# Minibinder substitutions at the interface with ribosomal protein bS6

The target was bS6, a protein of the small ribosomal subunit, from a Chloroflexota bacterium. The site lay across a face of its β-sheet and took in an adjoining loop and the C-terminal tail, presenting a mixture of hydrophobic, aromatic and charged side chains.

Target sequence: MRDYELVFIAKPSLSDEEVEALTQRVSQLIANNGGEVAEVKPWGRKRLAYAIGDAREGHYVEVRFKMSPAATAELERGLKLTEDIIRYLFTKVGE

Starting minibinder, 88 residues: MSVWRAFYEYLKAIRRGDPEEIREAARRFRELVERMLRRGDRLYGIPAYEGVDRPEDKEELMRAAEEAERTGDPTVLVDALMEIMARR

A model of the two together, with the target as the first chain:
Amino acid sequence: MRDYELVFIAKPSLSDEEVEALTQRVSQLIANNGGEVAEVKPWGRKRLAYAIGDAREGHYVEVRFKMSPAATAELERGLKLTEDIIRYLFTKVGE
Amino acid sequence: MSVWRAFYEYLKAIRRGDPEEIREAARRFRELVERMLRRGDRLYGIPAYEGVDRPEDKEELMRAAEEAERTGDPTVLVDALMEIMARR
Repeated sequence: MRDYELVFIAKPSLSDEEVEALTQRVSQLIANNGGEVAEVKPWGRKRLAYAIGDAREGHYVEVRFKMSPAATAELERGLKLTEDIIRYLFTKVGE
Repeated sequence: MSVWRAFYEYLKAIRRGDPEEIREAARRFRELVERMLRRGDRLYGIPAYEGVDRPEDKEELMRAAEEAERTGDPTVLVDALMEIMARR
């Protein structure tokens, strides 16, 4: 098990409640891959530095989690299939 | 210090919300990328990355880190990394 950091951007059209539901869906995807969510921190609605299609802003959510490195490719596949997520970034917490 | 540890420290500075910490973490990230560029090293993302070594991507990452250092903007470096990774 390794510590990971995920930041994702949700579509600006989502309500706060829909962002929360999306975040729970991401947490479930992590759990389905044998991971464990440690912390969820919404950053709120922010302006994008780079436009994504028509979007000029989005909802930023940070998720800290633990997972086996072997499962991360499948997690990423699930994130790519999630239409309400317009961008995401994984990083490994380094030591 | 690895580039990914420096980026993790940048995310921690964002969580604390102190503009001076954000600028300092962005500066350290920029310095590590500069060293990697001088050595010809590839920038690897983990877990989803497979080396980032296109000159234009490295230059864009440098510009984003410089802007984050100058402004303390919490998202500019994160967005640059996301954009580079999305183009792969």

All structures and effects on binding were computed, and none was measured experimentally. Every substitution was made in the binder, and each trial was built on and compared with the baseline, the best design up to that point.

## Helix 1 against the sheet

In trial 1, introducing phenylalanine 7 to methionine together with leucine 11 to valine was predicted to make binding weaker. Met7 kept the contacts of Phe7 with target Leu89 and Thr91, but the shorter Val11 retained only target Trp43 and no longer reached Glu5. Binder Val78 also lost contact with target Trp43. Thinner packing may have outweighed new hydrogen bonds elsewhere, although neither substitution could be singled out.

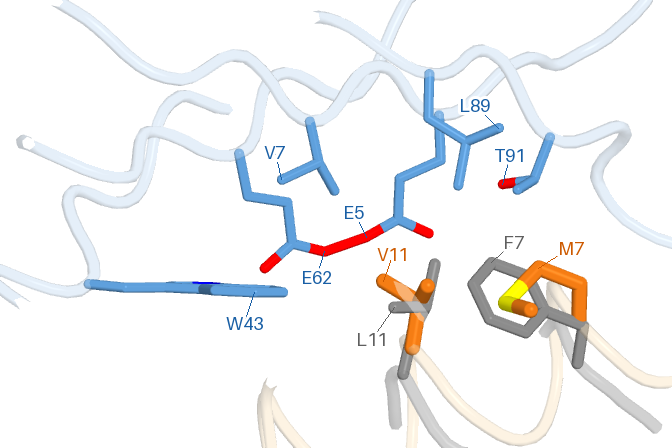
Phenylalanine 7 to methionine and leucine 11 to valine near target Glu5, Trp43, Leu89 and Thr91, with old side chains gray, new ones orange and target residues blue. These views use one predicted model apiece and draw its polar contacts as dashes; only those that persist from model to model count as bonds in the text.

In trial 2, isoleucine 14 to valine was a predicted gain for binding. Both side chains rested on target Trp43, while the variant added contacts from binder Pro47 to target Thr91 and from binder Val76 to target Ala49. Removing one methyl group may have let the binder settle more closely. Val14 entered the baseline.

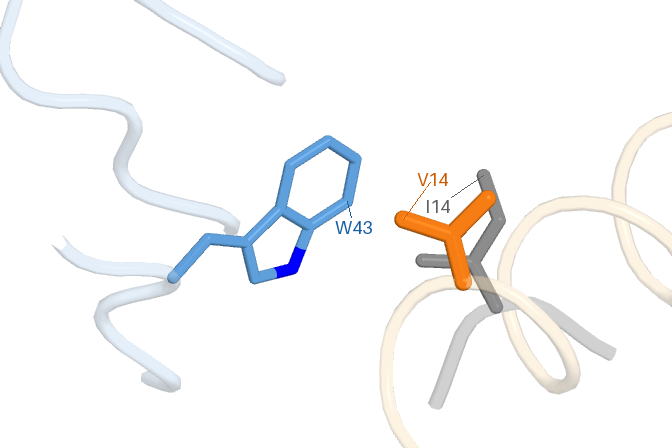
Isoleucine 14 to valine beside target Trp43.

## The loop before helix 4 and the contacting helices

In trial 3, the variant combining tyrosine 8 to serine with threonine 75 to aspartate was set against the baseline, and its predicted binding was far inferior. No reliable complex was obtained. Tyr8 had hydrogen-bonded to target Arg64 and lain against Val93, which serine would struggle to reach. Thr75 had touched target Lys46 and Tyr60 and hydrogen-bonded to the Arg47 backbone, using a hydroxyl that aspartate lacks. Either change could have been responsible.

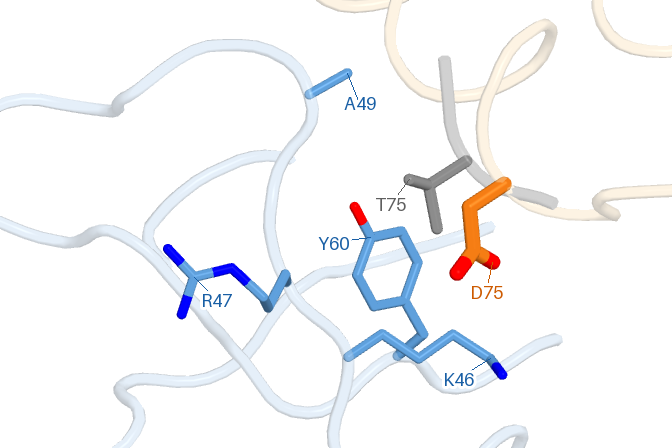
Threonine 75 to aspartate near target Lys46, Arg47 and Tyr60.

With threonine 75 to serine and methionine 82 to leucine, in trial 4, predicted binding went down sharply. The variant could not be placed with confidence. Serine preserved the hydroxyl of Thr75 but lacked its methyl group. Met82 had nestled among target Val7, Ile9, Arg87, Tyr88 and Leu89, where branched leucine might fit less well than a flexible, unbranched chain. The two effects were not separated.

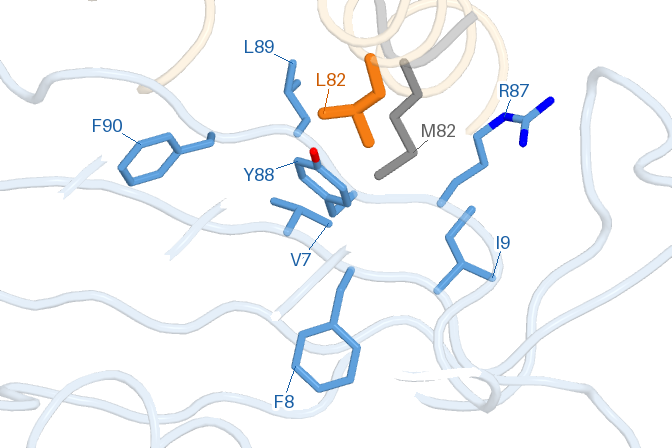
Methionine 82 to leucine, superposed on the baseline pose, near target Val7, Ile9, Tyr88 and Leu89.

## Charged patches beside helices 1, 3 and 4

In silico, the substitution in trial 5, arginine 15 to histidine, lowered affinity for the target. Arg15 had formed salt bridges with target Glu39 and Glu62 and lain against Lys41, although it also sat near the like charge of Arg64. Histidine kept only the Lys41 contact. Its rigid ring may have suited this crowded, charged patch poorly, occupying space without replacing the ion pairs.

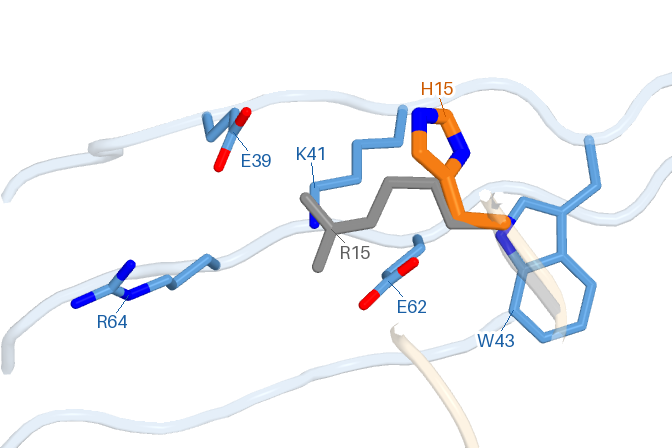
Arginine 15 to histidine near target Glu39, Lys41, Glu62 and Arg64.

The main finding for arginine 15 to phenylalanine with alanine 86 to aspartate, in trial 6, was that the pair greatly weakened the modelled interaction. No dependable binding arrangement emerged. Phenylalanine brought a nonpolar ring to the charged patch, while aspartate replaced a methyl group that had sat against target Arg87. Any attraction between Asp86 and that arginine was evidently insufficient, but the source of the loss remained unresolved.

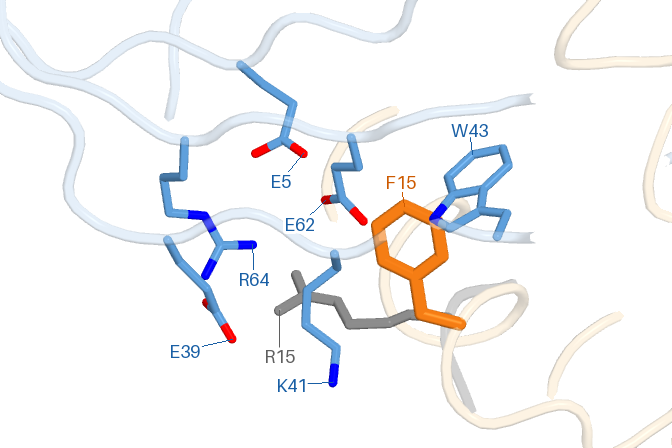
Arginine 15 to phenylalanine, superposed on the baseline pose, near target Glu39, Lys41, Glu62 and Arg64.

In trial 7, introducing phenylalanine 7 to glutamate was predicted to make binding much weaker. The binder's position became uncertain. Phe7 had covered target Leu89 and Thr91, and a carboxylate there would probably lose water without finding a compensating charge. This single substitution pointed to a need for nonpolar surface at position 7.

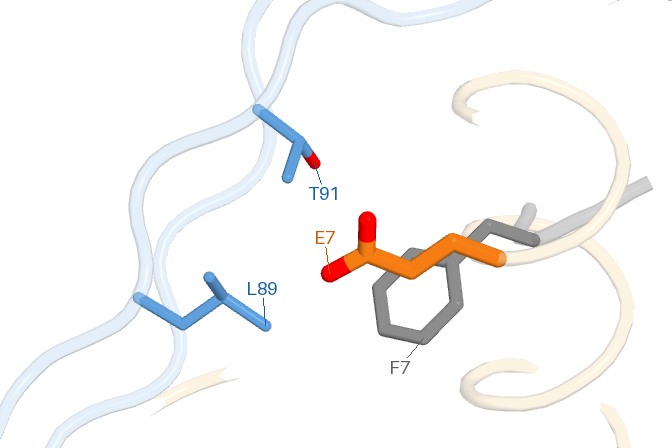
Phenylalanine 7 to glutamate, superposed on the baseline pose, beside target Leu89 and Thr91.

In trial 8, glutamate 60 to serine with alanine 86 to threonine was a large predicted loss for binding. Glu60, in helix 3, had both packed against and hydrogen-bonded to target Tyr50, which serine only grazed. Thr86 still met target Arg87, but binder Val14 lost target Trp43 and binder Pro47 lost target Tyr4 and Phe90. Despite some new contacts, the missing hydrogen bond or the added bulk at position 86 may have unsettled the fit.

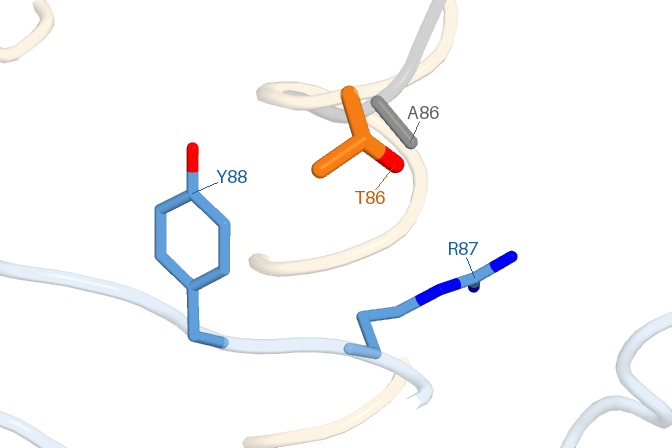
Alanine 86 to threonine beside target Arg87 and Tyr88.

In trial 9, the variant carrying arginine 15 to methionine and leucine 81 to lysine was compared with the baseline, and its computed binding proved far inferior. It yielded no credible complex. Methionine could not form the salt bridges of Arg15, and lysine introduced a charge where Leu81 had met target Leu89. Burying that charge was a plausible cost, though it was not tested alone.

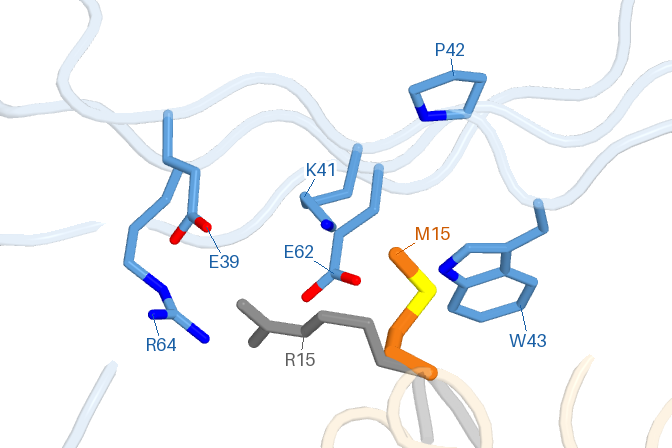
Arginine 15 to methionine, superposed on the baseline pose, near target Glu39, Lys41, Glu62 and Arg64.

With arginine 15 to serine and glycine 51 to serine, in trial 10, predicted binding went up. Ser15 gave up both salt bridges and only brushed target Lys41, Trp43 and Glu62, and binder Pro47 lost its contacts with target Tyr4, Phe90 and Thr91. Position 51 had no consistent target contact before or after. The contacts therefore did not explain the gain. Relief of repulsion from target Arg64 without a bulky replacement, or a stiffer loop at position 51, might have contributed. Both serines were carried forward.

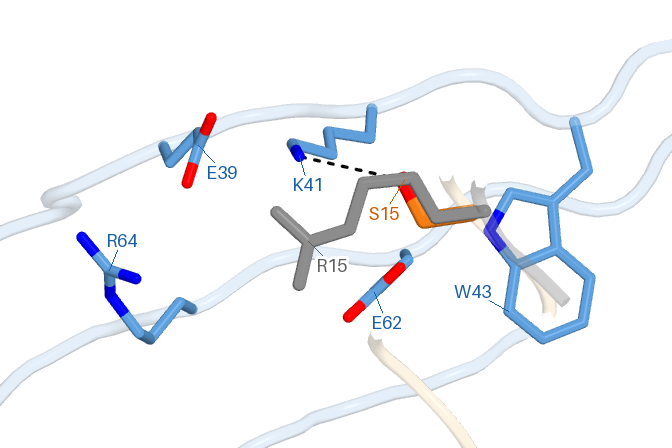
Arginine 15 to serine near target Glu39, Lys41, Trp43, Glu62 and Arg64.

## Helix 4 and the target loop around Tyr50

In silico, trial 11's pairing of valine 78 to alanine with aspartate 79 to serine lowered affinity substantially. The complex was no longer well defined. Val78 had rested on target Trp43. Asp79 had hydrogen-bonded to the target's Ala49 backbone and to Tyr60, while also lying against Tyr50. Both replacements were shorter, so either could have left its partners out of reach.

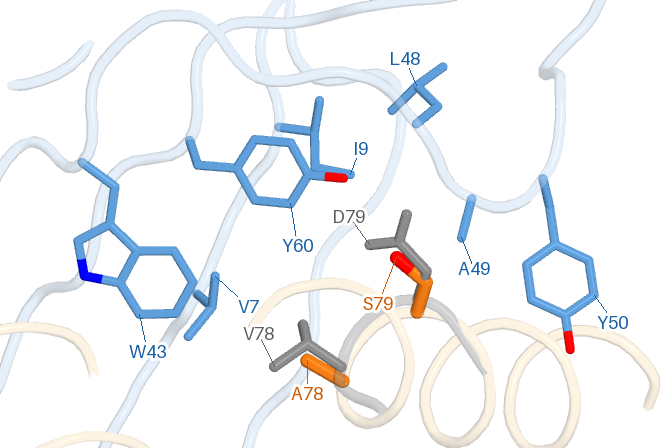
Valine 78 to alanine and aspartate 79 to serine, superposed on the baseline pose, near target Trp43, Ala49, Tyr50 and Tyr60.

The main finding for aspartate 79 to alanine, in trial 12, was that it severely weakened the predicted interaction. Again the binder could not be positioned reliably. Removing the carboxylate alone was thus sufficient, suggesting that its hydrogen bonds to target Ala49 and Tyr60 anchored helix 4.

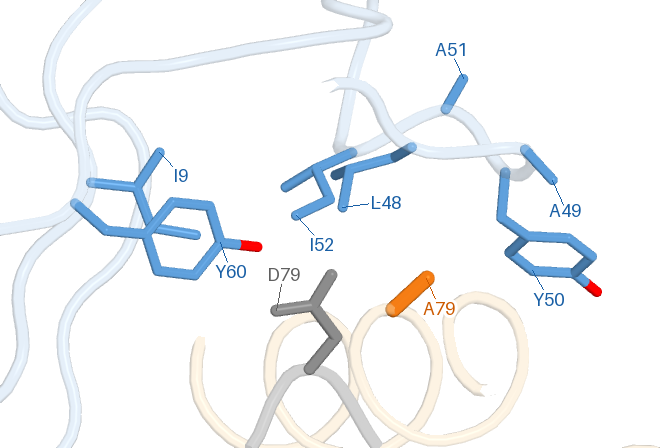
Aspartate 79 to alanine near target Ala49, Tyr50 and Tyr60.

In trial 13, introducing phenylalanine 7 to leucine and aspartate 79 to methionine was expected to make binding far weaker. No trustworthy arrangement was found. Leucine remained hydrophobic but offered less surface to target Leu89 and Thr91, and methionine could not reproduce the hydrogen bonds of Asp79. Given trial 12, the missing carboxylate may have sufficed, leaving the effect of Leu7 unknown.

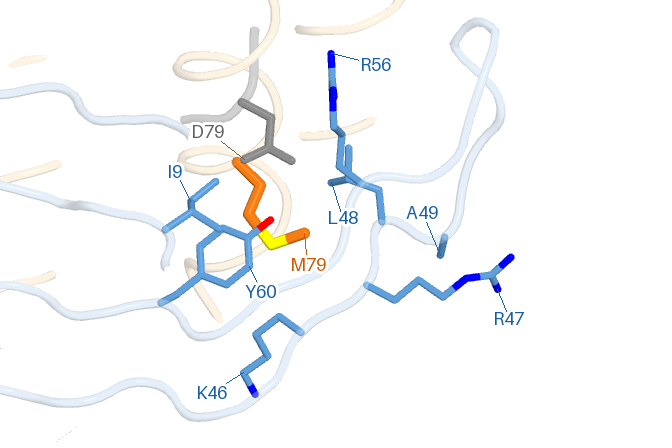
Aspartate 79 to methionine near target Leu48, Ala49 and Tyr60.

In trial 14, serine 15 to methionine with glutamate 83 to leucine was a major predicted loss for binding. The mode of binding was left unresolved. Methionine restored bulk where Ser15 had only lightly met the target. Glu83 had lain against target Tyr50 and formed a salt bridge with Arg87, which leucine could not do. Neither change was isolated.

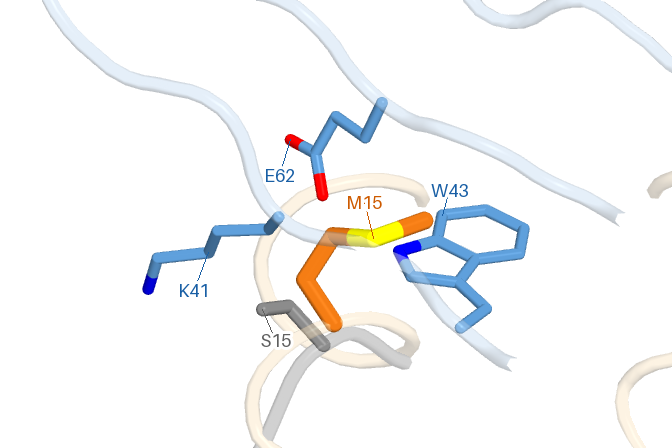
Serine 15 to methionine, superposed on the baseline pose, near target Lys41, Trp43 and Glu62.

## The target's last strand and tail

In trial 15, the alanine 48 to tyrosine variant was set against the baseline, and its predicted binding was about the same. Ala48, in a binder loop, had touched only target Tyr4. Tyrosine added a hydrogen bond to that residue, contacts with target Thr72, Phe90, Thr91 and Lys92, and a backbone hydrogen bond with Phe90. The ring was accommodated, but the extra contacts brought no clear benefit, and Ala48 was retained.

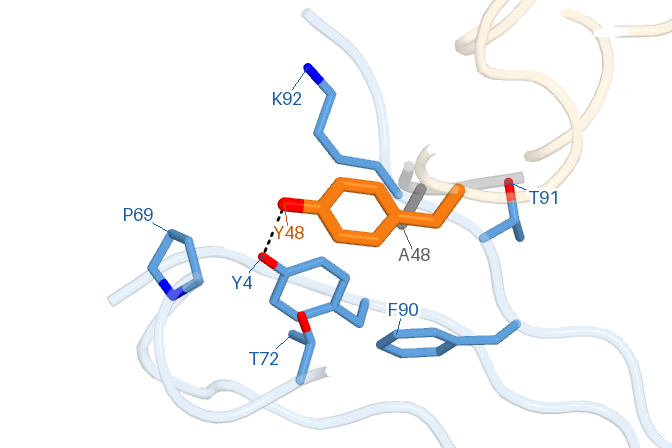
Alanine 48 to tyrosine near target Tyr4, Thr72, Phe90, Thr91 and Lys92.

With tyrosine 49 to tryptophan, in trial 16, computed binding went down steeply. Neither side chain touched the target consistently, yet the binder shifted and its Trp4 lost contact with target Lys92. Direct contacts offered little explanation; the larger ring may have reshaped the loop.

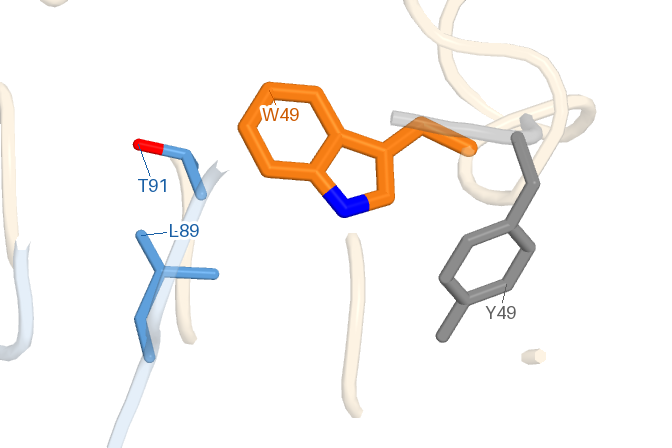
Tyrosine 49 to tryptophan, with the old binder superposed on the new pose, shown with target Leu89 and Thr91.

In silico, alanine 48 to lysine, in trial 17, reduced affinity greatly. No convincing complex remained in which to trace the former contact with target Tyr4. Because tyrosine had been tolerated here, size alone was an unlikely cause, and a positive charge near target Lys92 was the more plausible one.

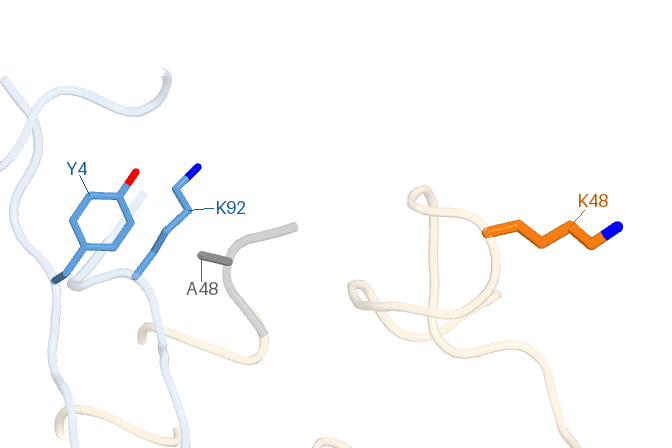
Alanine 48 to lysine, superposed on the baseline pose, near target Tyr4 and Lys92.

The main finding for methionine 82 to tryptophan, in trial 18, was that it strongly weakened the modelled interaction. The binder's placement could not be established. The rigid indole was probably too large for the space among target Val7, Ile9, Arg87, Tyr88 and Leu89. Together with trial 4, this suggested that shape mattered here as well as hydrophobicity.

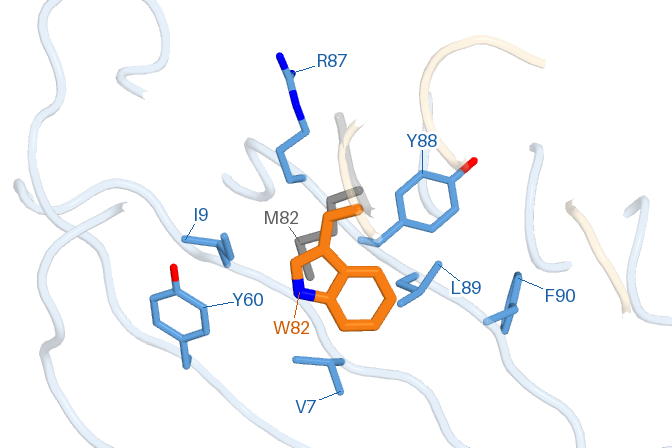
Methionine 82 to tryptophan, superposed on the baseline pose, near target Val7, Ile9, Arg87 and Leu89.

In trial 19, introducing tryptophan 4 to asparagine was predicted to make binding tighter. Trp4, near the start of helix 1, had packed against target Lys92, whereas asparagine only skimmed Lys92 and Gly94. Binder Ser2 gained a hydrogen bond to the backbone of target Glu95, and binder Arg5 came to rest on the same residue. Removing the indole may have let the target's tail approach. Asn4 was kept.

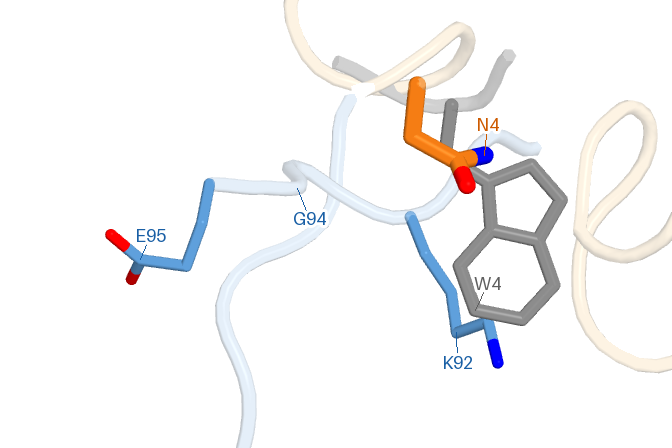
Tryptophan 4 to asparagine near target Lys92, Gly94 and Glu95.

## The complex and what the target favored

The best design overall came from trial 19 and differed from the start by Asn4, Val14, Ser15 and Ser51. Its interface was modelled with confidence, and its predicted binding was far better than that of the starting design.

Final minibinder: MSVNRAFYEYLKAVSRGDPEEIREAARRFRELVERMLRRGDRLYGIPAYESVDRPEDKEELMRAAEEAERTGDPTVLVDALMEIMARR

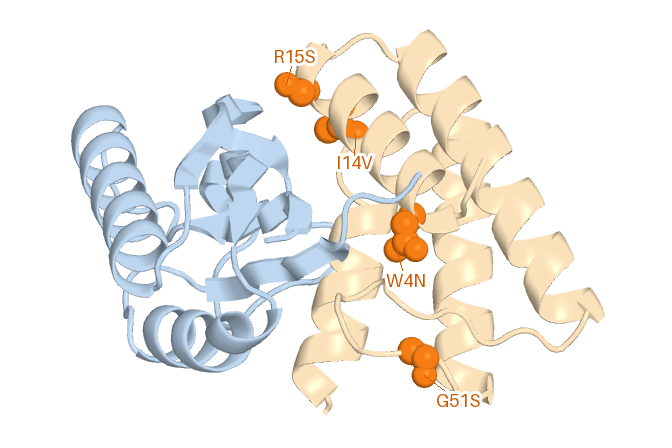
The whole final complex, with the target pale blue, the binder pale orange and side chains that differ from the start as orange spheres.

The predictions favored a hydrophobic center with well-placed polar anchors. Single substitutions most clearly supported binder Phe7 over target Leu89 and Thr91, a slender Met82 among target Val7, Ile9 and Leu89, and the Asp79 carboxylate bonded to target Ala49 and Tyr60. They also supported keeping binder Tyr49, which in the final model hydrogen-bonded to target Tyr4. Binder Tyr8, Leu11, Val78 and Leu81 supplied further packing, and Glu60, Thr75, Glu83 and Ala86 lined the target's loop and Arg87, but these were changed only in pairs, so their individual importance was less certain.

At the margins, the predictions favored smaller side chains: asparagine at binder position 4, valine at 14 and, in combination with Ser51, serine at 15. They disfavored glutamate at 7, histidine at 15, lysine at 48, tryptophan at 49 or 82, and loss of the carboxylate at 79. Additional contacts were not in themselves a reason to expect tighter binding.